# Shaping a minibinder for a phage regulatory protein

A tryptophan, flanked by a tyrosine and an isoleucine on a helical face, is the landmark of this site on a phage regulatory protein. The binder that meets it is a 65-residue minibinder with a helix and three strands at the interface.

Target sequence: MEYTNTRKQFNKFISNHLMASALQALRNKTQSVVAKTLGVHDSTILRRTEKYPEICETLVASGIVDFVMEGERKISEEEYRFLWKQIGELSQMRTKENAPIVGATEAH

Starting binder: PSSLLVILEGPADSPRAREIERMMREGKRRFERLGFPARVVALPAADPEGEPILRVIHRISLVPQ

Predicted structure:
């Protein structure tokens, strides 16, 4: 029985996800701002991103599955379900305010 | 905070996994309809016995578009 191939597929998928997240974080902050923060040239930042594939593979193999970005807050499922319901009620209120009057059967 | 992060898990190919996928898909639509960008990502996972788990990550930006 061979478990290694399935684990390799999971690790590759997660590694690609981590790499995409890291690149997106860099795009959001910009190379120039990151370079200034680190005291290096912009080209140094670009060169370092070329190492992301092998770095992310190591991070995943070490048990890392995702990054939490600056300004993000992790919430529980209970908190999410509460927000999900509140957002749904607001969406329904907008729909009911715009509900068609034509053809509506008014209850007396 | 400028964004929220939630992680939901359930056994793969289970009623809970289908509920999670449906809820996250509808949640993305609801938040975006009100101007809050949202992303949903599914990541493979397994329990301690090695059985497949659906893991979904939902990120919601609190900075409206």
């Amino acid at each position: 029985m061979e478990y290694t191939n399935t684990r390799k597929q999971f690790n590759k998928f997660i590694s690609n996800h981590l790499m995409a997240s890291a690149l997106q974080a860099l795009r959001n902050k910009t190379q120039s701002v990151v370079a200034k923060t680190l005291g290096v040239h912009d080209s140094t930042i670009l060169r370092r991103t070329e190492k992301y594939p092998e770095i992310c593979e190591t991070l995943v193999a070490s048990g890392i599955v995702d990054f939490v970005m600056e300004g993000e807050r992790k919430i529980s499922e209970e908190e999410y379900r509460f927000l999900w319901k509140q957002i749904g009620e607001l969406s329904q209120m907008r729909t009911k305010e715009n509900a068609p009057i034509v053809g509506a059967t008014e209850a007396h | 905070p400028s964004s929220l992060l939630v992680i939901l898990e359930g056994p793969a190919d289970s009623p809970r996994a289908r509920e999670i996928e449906r809820m996250m898909r509808e949640g993305k639509r609801r938040f975006e309809r009100l101007g809050f960008p949202a992303r949903v990502v599914a990541l493979p996972a397994a329990d301690p016995e090695g059985e497949p788990i659906l893991r979904v990550i939902h990120r919601i930006s609190l900075v409206p578009q």

All structures and outcomes here are computed, so statements about binding describe the predicted quality of an interface that no experiment has tested.

At the start, the binder's helix lies against target Y80, W84 and I87. Its first strand pairs with the target's backbone from G71 to I75, its second touches target F10, F13 and H17, and its third reaches target D66, E72 and Y80. Each step changes the binder and is compared with the reference, the best design so far.

## The helix and the strands beside it

Step 1. What happens when E19D shortens an acidic side chain on the binder's helix?

Result: Predicted binding stays about the same. E19 forms a salt bridge with target R81, whereas aspartate, one carbon shorter, finds no steady partner. Farther along the helix, binder R33 and L34 gain contact with target S91, which may offset the loss. The starting design remains the reference.

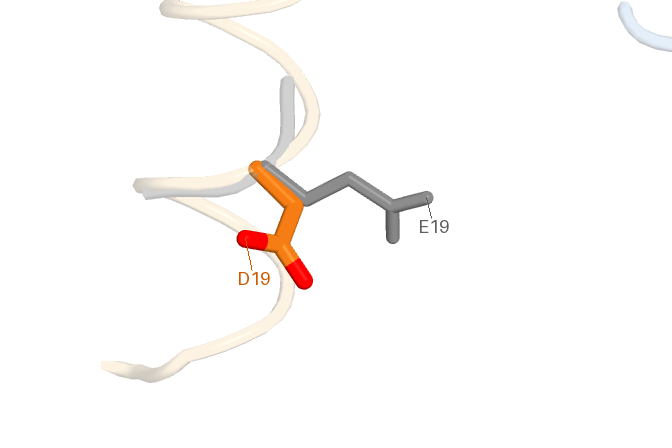
E19D, with the old binder laid onto the new pose, the old side chain gray and the new one orange; target residues are blue in these close-ups, but none is near enough to draw here. Only one of the repeated predictions is pictured each time, with dashes for its possible hydrogen bonds; the text goes by what most predictions agree on, which may be fewer bonds.

Step 2. How does the binder fare with S3N in its first strand and I57L in its third?

Result: The pair is predicted to diminish binding. In the reference, S3 makes backbone hydrogen bonds with target G71 and R73, and I57 rests against target D66. The variant cannot be placed reliably on the target, so its contacts are unknown and neither change can be singled out. Both are dropped.

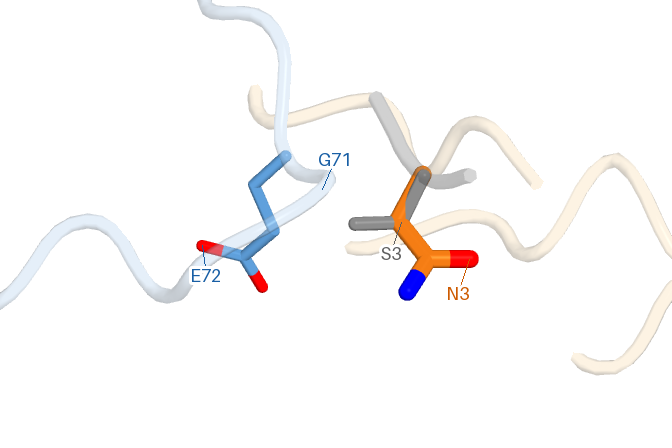
S3N beside target G71 and E72.

Step 3. What comes of F31Y on the helix together with V41L in the second strand?

Result: There is little difference in predicted binding. Tyrosine lies against target I87 just as phenylalanine does. V41 only grazes target H17, while the longer leucine reaches target F13, but binder L43 loses H17 and binder P44 loses F13. Contacts seem to be traded rather than added, and the reference stands.

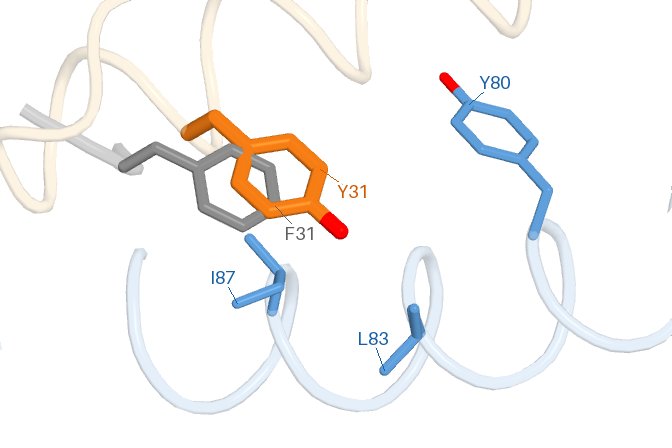
F31Y with target Y80, L83 and I87.

## The target's strand edge and nearby acidic residues

Step 4. What does I57H do in the binder's third strand?

Result: This change is predicted to boost binding greatly. Isoleucine can only lean on target D66, offering nothing polar to its carboxylate. Histidine keeps that packing and adds a hydrogen bond, which probably suits an acidic neighbour much better. Binder S3 also gains a hydrogen bond to target E72. The I57H design becomes the reference.

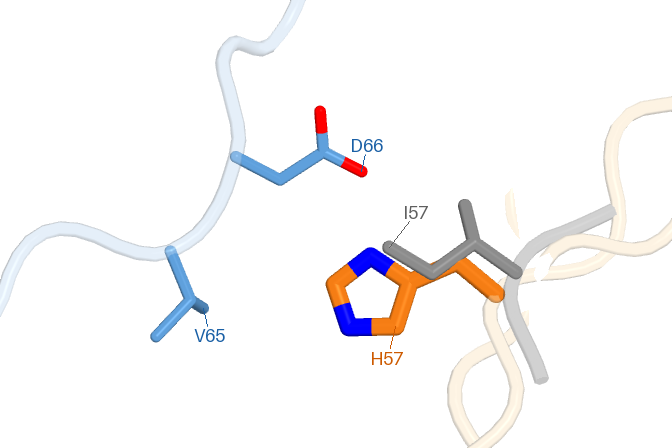
I57H next to target V65 and D66.

Step 5. What follows when R16I puts a hydrophobic residue near the start of the helix?

Result: Predicted binding is sharply diminished. R16 forms a salt bridge with target E77, although it also sits near the like charge of target R81. Isoleucine is short and uncharged and holds no steady contact. The salt bridge appears to be worth more than relief from that repulsion, so R16 stays.

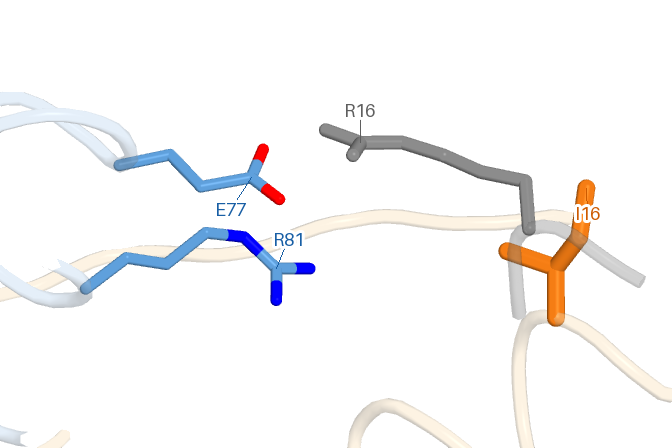
R16I with target E77 and R81.

Step 6. How do L5D in the first strand and H57Y in the third work together?

Result: Together they are predicted to diminish binding severely. L5 rests on target E72 while its backbone pairs with target R73 and I75, and H57 hydrogen-bonds to target D66. No dependable pose emerges for the variant. Aspartate is a poor strand former and would bring negative charge near E72, while tyrosine may be too long for D66. Either could be responsible, and neither is kept.

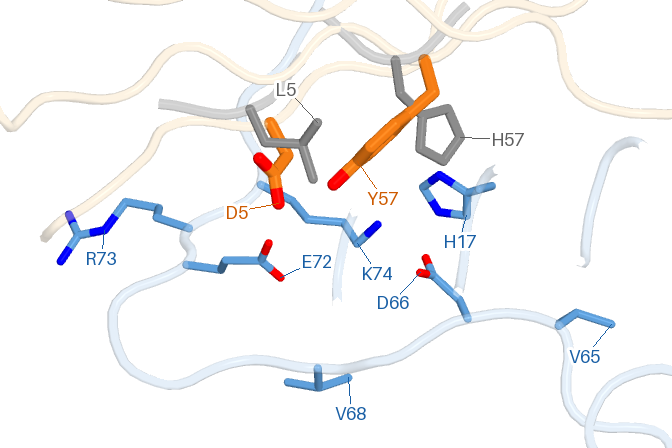
L5D and H57Y among target H17, V65, D66, V68, E72, R73 and K74.

Step 7. What is the effect of V6A in the first strand combined with A42V in the second?

Result: The combination boosts predicted binding. In the reference V6 touches target Y80, while the smaller alanine touches both I75 and Y80, perhaps because the strand can settle closer. A42 only brushes target F13, and valine there has no lasting contact. The visible gain is at position 6, but the credit cannot be divided. Both changes enter the reference.

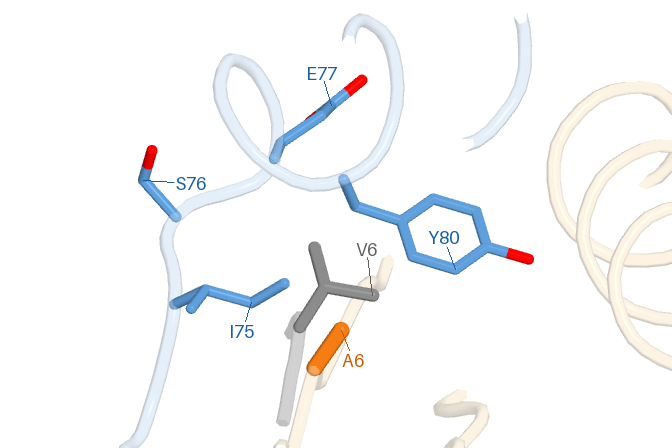
V6A with target I75, S76, E77 and Y80.

## Charged residues opposite the target's helical face

Step 8. What happens if R30Q removes a positive charge from the binder's helix?

Result: The change is expected to diminish binding greatly. R30 lies along target W84, I87 and G88 and hydrogen-bonds to the backbone of W84. With glutamine, the binder's placement becomes uncertain. Arginine's long stem and polar tip probably do a double job that the shorter amide cannot match, and R30 is retained.

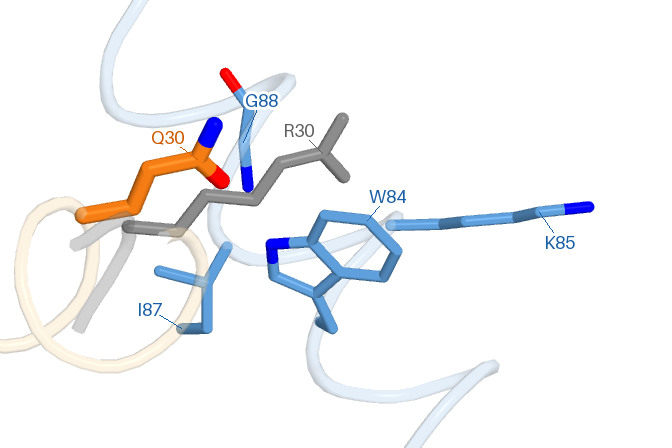
R30Q near target W84, K85, I87 and G88.

Step 9. What does E19D do in the present reference, which carries I57H, V6A and A42V?

Result: Here it is predicted to diminish binding steeply. E19 again forms a salt bridge with target R81, but this time the aspartate variant has no reliable pose. The same change makes little difference in step 1, and the contacts do not explain the contrast. Tolerance in one design evidently need not transfer to the next. E19 stays.

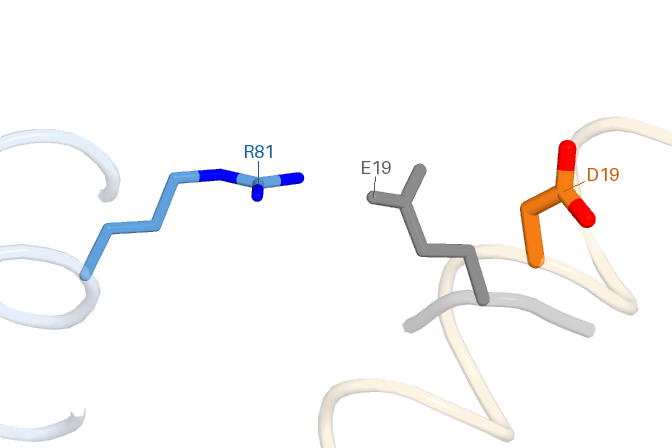
E19D and target R81, with the variant laid onto the reference's pose.

## The patches around target F10 and D66

Step 10. How does A45N in the second strand affect the design?

Result: Predicted binding is much diminished. A45 lightly touches target F10 and I14, while asparagine only skims F10. Binder L43 loses target H17, binder L5 loses target D66, and the backbone of binder D47 loses a hydrogen bond to target R7. A polar amide may sit poorly by this hydrophobic patch and shift the strand. The change is set aside.

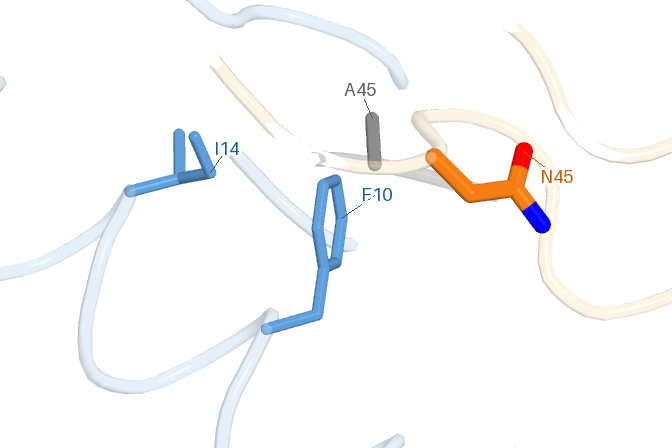
A45N facing target F10 and I14.

Step 11. What about A46E, one position farther along that strand?

Result: This change is predicted to diminish binding markedly. A46 packs against target F10, and glutamate gives that up for a salt bridge with target R7. Binder I7 gains contact with target K74, but the D47 backbone bond to R7 and the L5 contact with D66 disappear. The new charge pair seems a poor exchange for nonpolar contact with F10, and the reference is unchanged.

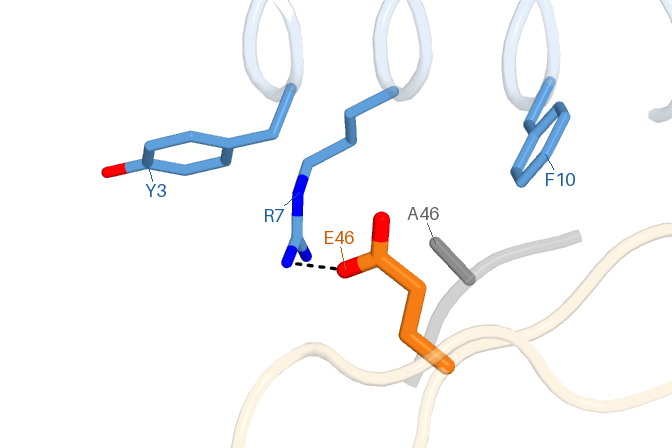
A46E with target Y3, R7 and F10.

Step 12. What does H57Q, an amide in place of a ring, do in the third strand?

Result: Binding is predicted to be greatly diminished. H57 packs against target V65 and D66 and hydrogen-bonds to D66, whereas glutamine keeps only the hydrogen bond. Binder S3 also loses its bond to target E72, and D47 its bond to target R7. Since isoleucine offers packing alone and glutamine a bond alone, histidine's advantage probably lies in providing both. H57 remains.

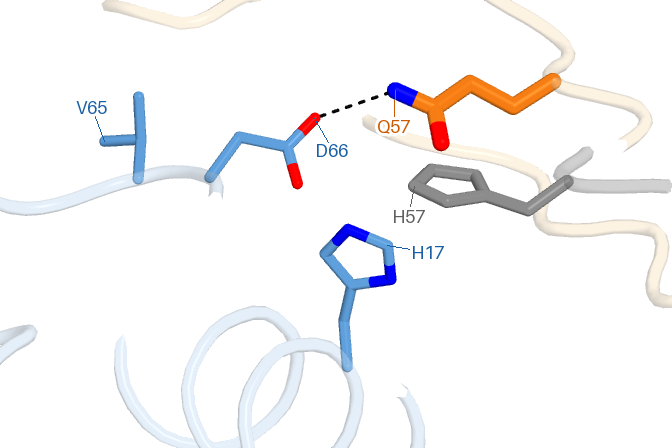
H57Q with target H17, V65 and D66.

## The hydrophobic face from target I75 to I87

Step 13. What happens when G27F adds an aromatic ring to the binder's helix?

Result: The ring is predicted to diminish binding substantially. G27 makes only glancing contact with target Y80 and W84, while phenylalanine meets Y80, L83, W84 and I87. However, binder R30 loses its hydrogen bond to the W84 backbone, L5 loses target E72, and D47 loses its bond to target R7. The ring may act as a wedge where glycine allows a close approach. G27 is kept.

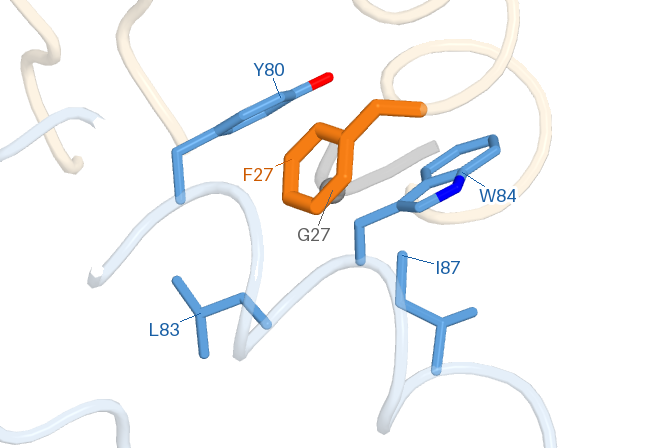
G27F among target Y80, L83, W84 and I87.

Step 14. How does the design respond to A6W in the first strand and M23W on the helix?

Result: Predicted binding is heavily diminished. A6 fits against target I75 and Y80, and the flexible M23 spreads across target Y80, R81 and W84. With tryptophan at both positions, no convincing complex is modelled. Crowding around Y80 is plausible, though the effect of each change is unknown. Neither goes forward.

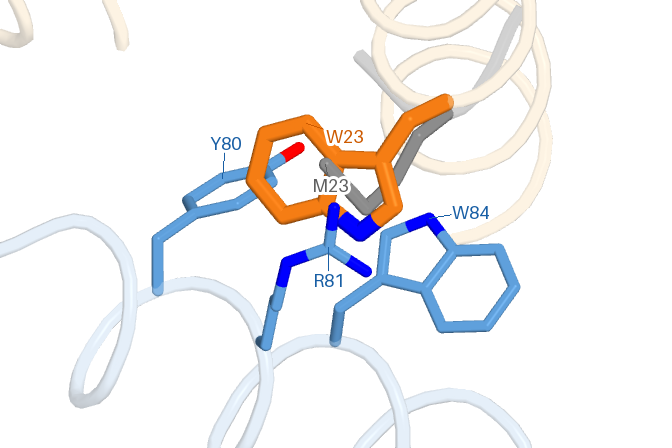
M23W with target Y80, R81 and W84, the variant laid onto the reference's pose.

Step 15. What results from L4Q in the first strand with R33L on the helix?

Result: These changes are expected to diminish binding greatly. L4 makes hydrophobic contact with target I75, and R33 hydrogen-bonds to target S91. The variant's pose is too uncertain to read. Glutamine puts a polar group by a nonpolar partner and leucine's side chain cannot hydrogen-bond, so either could contribute. The reference holds.

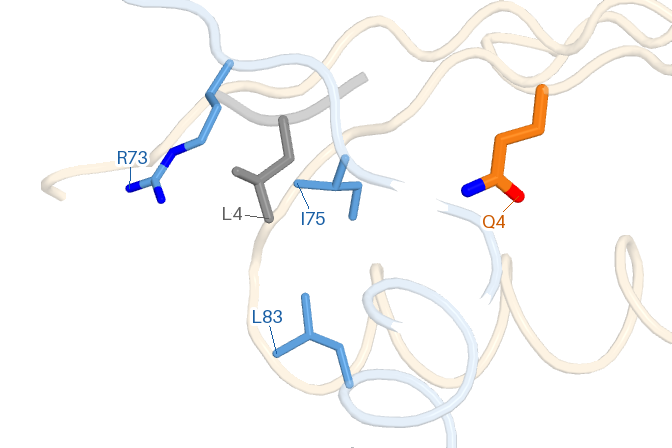
L4Q with target R73, I75 and L83, the variant laid onto the reference's pose.

Step 16. What do F31R on the helix and G50E in the third strand do together?

Result: They diminish predicted binding by a wide margin. F31 sits against target L83 and I87, while G50 just brushes target Y3 and R7. The variant finds no trustworthy pose. Arginine would bring charge into a hydrophobic contact, and glutamate would replace a flexible glycine, but the two effects cannot be separated. Both are discarded.

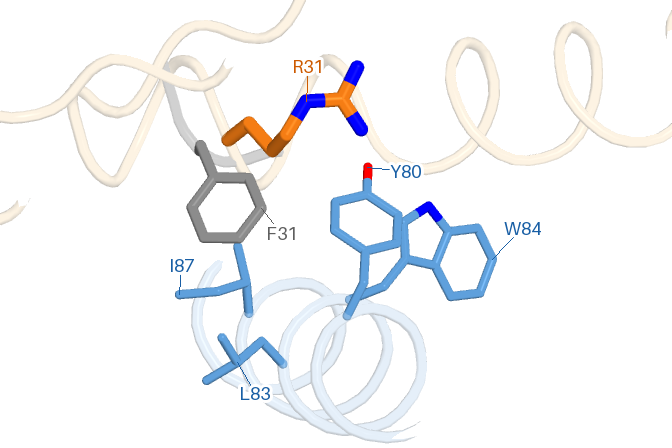
F31R with target Y80, L83, W84 and I87, the variant laid onto the reference's pose.

## Contacts near target R7 and W84

Step 17. What does A46L do in the second strand?

Result: Leucine is predicted to boost binding. Alanine touches only target F10, while leucine keeps F10 and also packs against target R7. Binder S3, I7 and R33 gain packing with target E72, K74 and S91 respectively, though binder I60 loses target Y80. Set beside glutamate in step 11, this suggests that the spot favors nonpolar surface over a matching charge. A46L joins the reference.

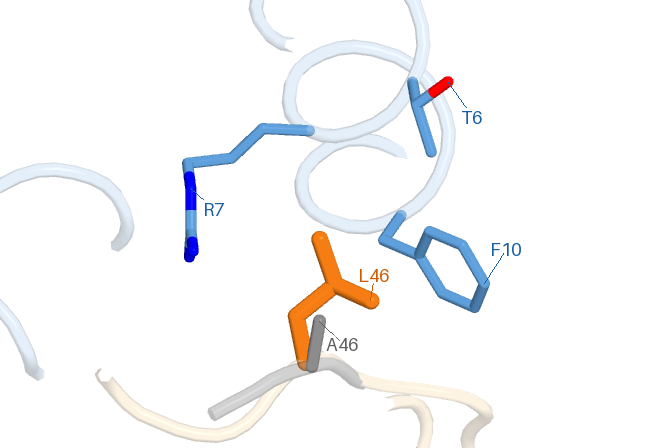
A46L with target T6, R7 and F10.

Step 18. What happens when E26S puts a small polar residue on the helix?

Result: Predicted binding is essentially unchanged. E26 lies against target W84, and serine hydrogen-bonds to the same residue instead. One kind of contact appears to substitute for the other. With no clear gain, the reference keeps E26.

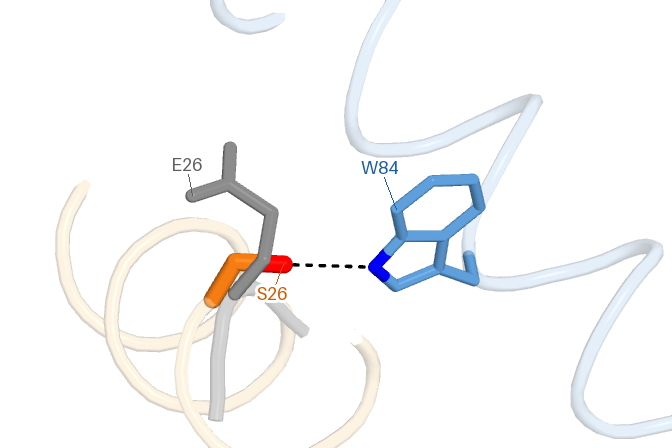
E26S beside target W84.

Step 19. How does G50W in the third strand turn out?

Result: The change is predicted to diminish binding strongly. G50 only grazes target R7, and tryptophan makes no steady target contact despite its size. Binder M23 and L43 pick up contacts, but along the first strand S2 loses a hydrogen bond to target G71, S3 loses one to target E72, and L5 loses its packing on E72. Replacing glycine may distort the binder's backbone and loosen that distant edge. G50 stays.

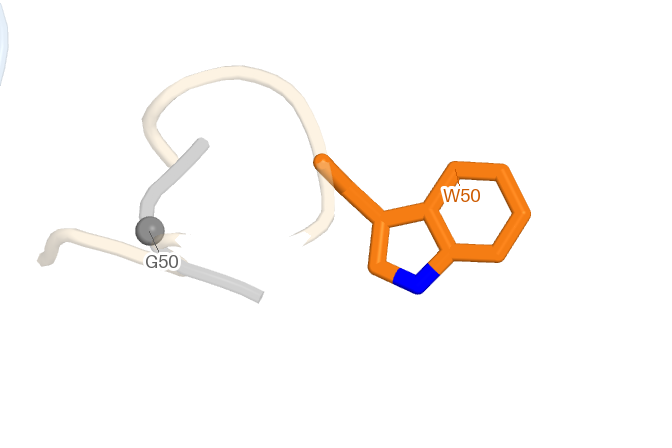
G50W with the old binder laid onto the new pose, and no target residue near enough to draw.

## What the target wants from a binder

The best design is the reference from step 17, carrying V6A, A42V, A46L and I57H. Its interface is modelled with confidence, and the changes together are predicted to boost binding greatly over the start.

Final binder: PSSLLAILEGPADSPRAREIERMMREGKRRFERLGFPARVVVLPALDPEGEPILRVHHRISLVPQ

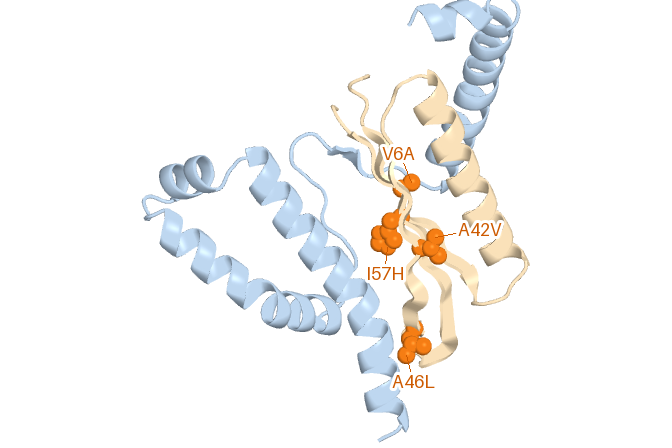
The final complex, with the target pale blue, the binder pale orange and the side chains that differ from the start as orange spheres.

The predictions favor a first strand that pairs with the backbone of target G71, R73 and I75, with leucines at binder positions 4 and 5. Alanine at 6 is also favored, though its gain comes only alongside A42V. Against target Y80, W84 and I87, the preferred helix has a flexible M23, glycine at 27, arginine at 30 and an aromatic ring at 31. Position 26 accepts glutamate or serine.

Among polar contacts, the predictions favor histidine at binder 57, which both packs against and hydrogen-bonds to target D66. They also favor keeping binder R16 opposite target E77 and, in the improved design, binder E19 opposite target R81. Binder R59 pairs with target D66 and E72 but is never varied. Near target R7, F10 and I14, nonpolar side chains do best, with alanine at binder 45 and leucine at 46.

The predictions disfavor bulky rings in place of the glycines at binder 27 and 50, asparagine or glutamate beside target F10, and shorter replacements for R16 and R30. An added contact is no guarantee of better predicted binding, especially when hydrogen bonds elsewhere in the interface are lost with it.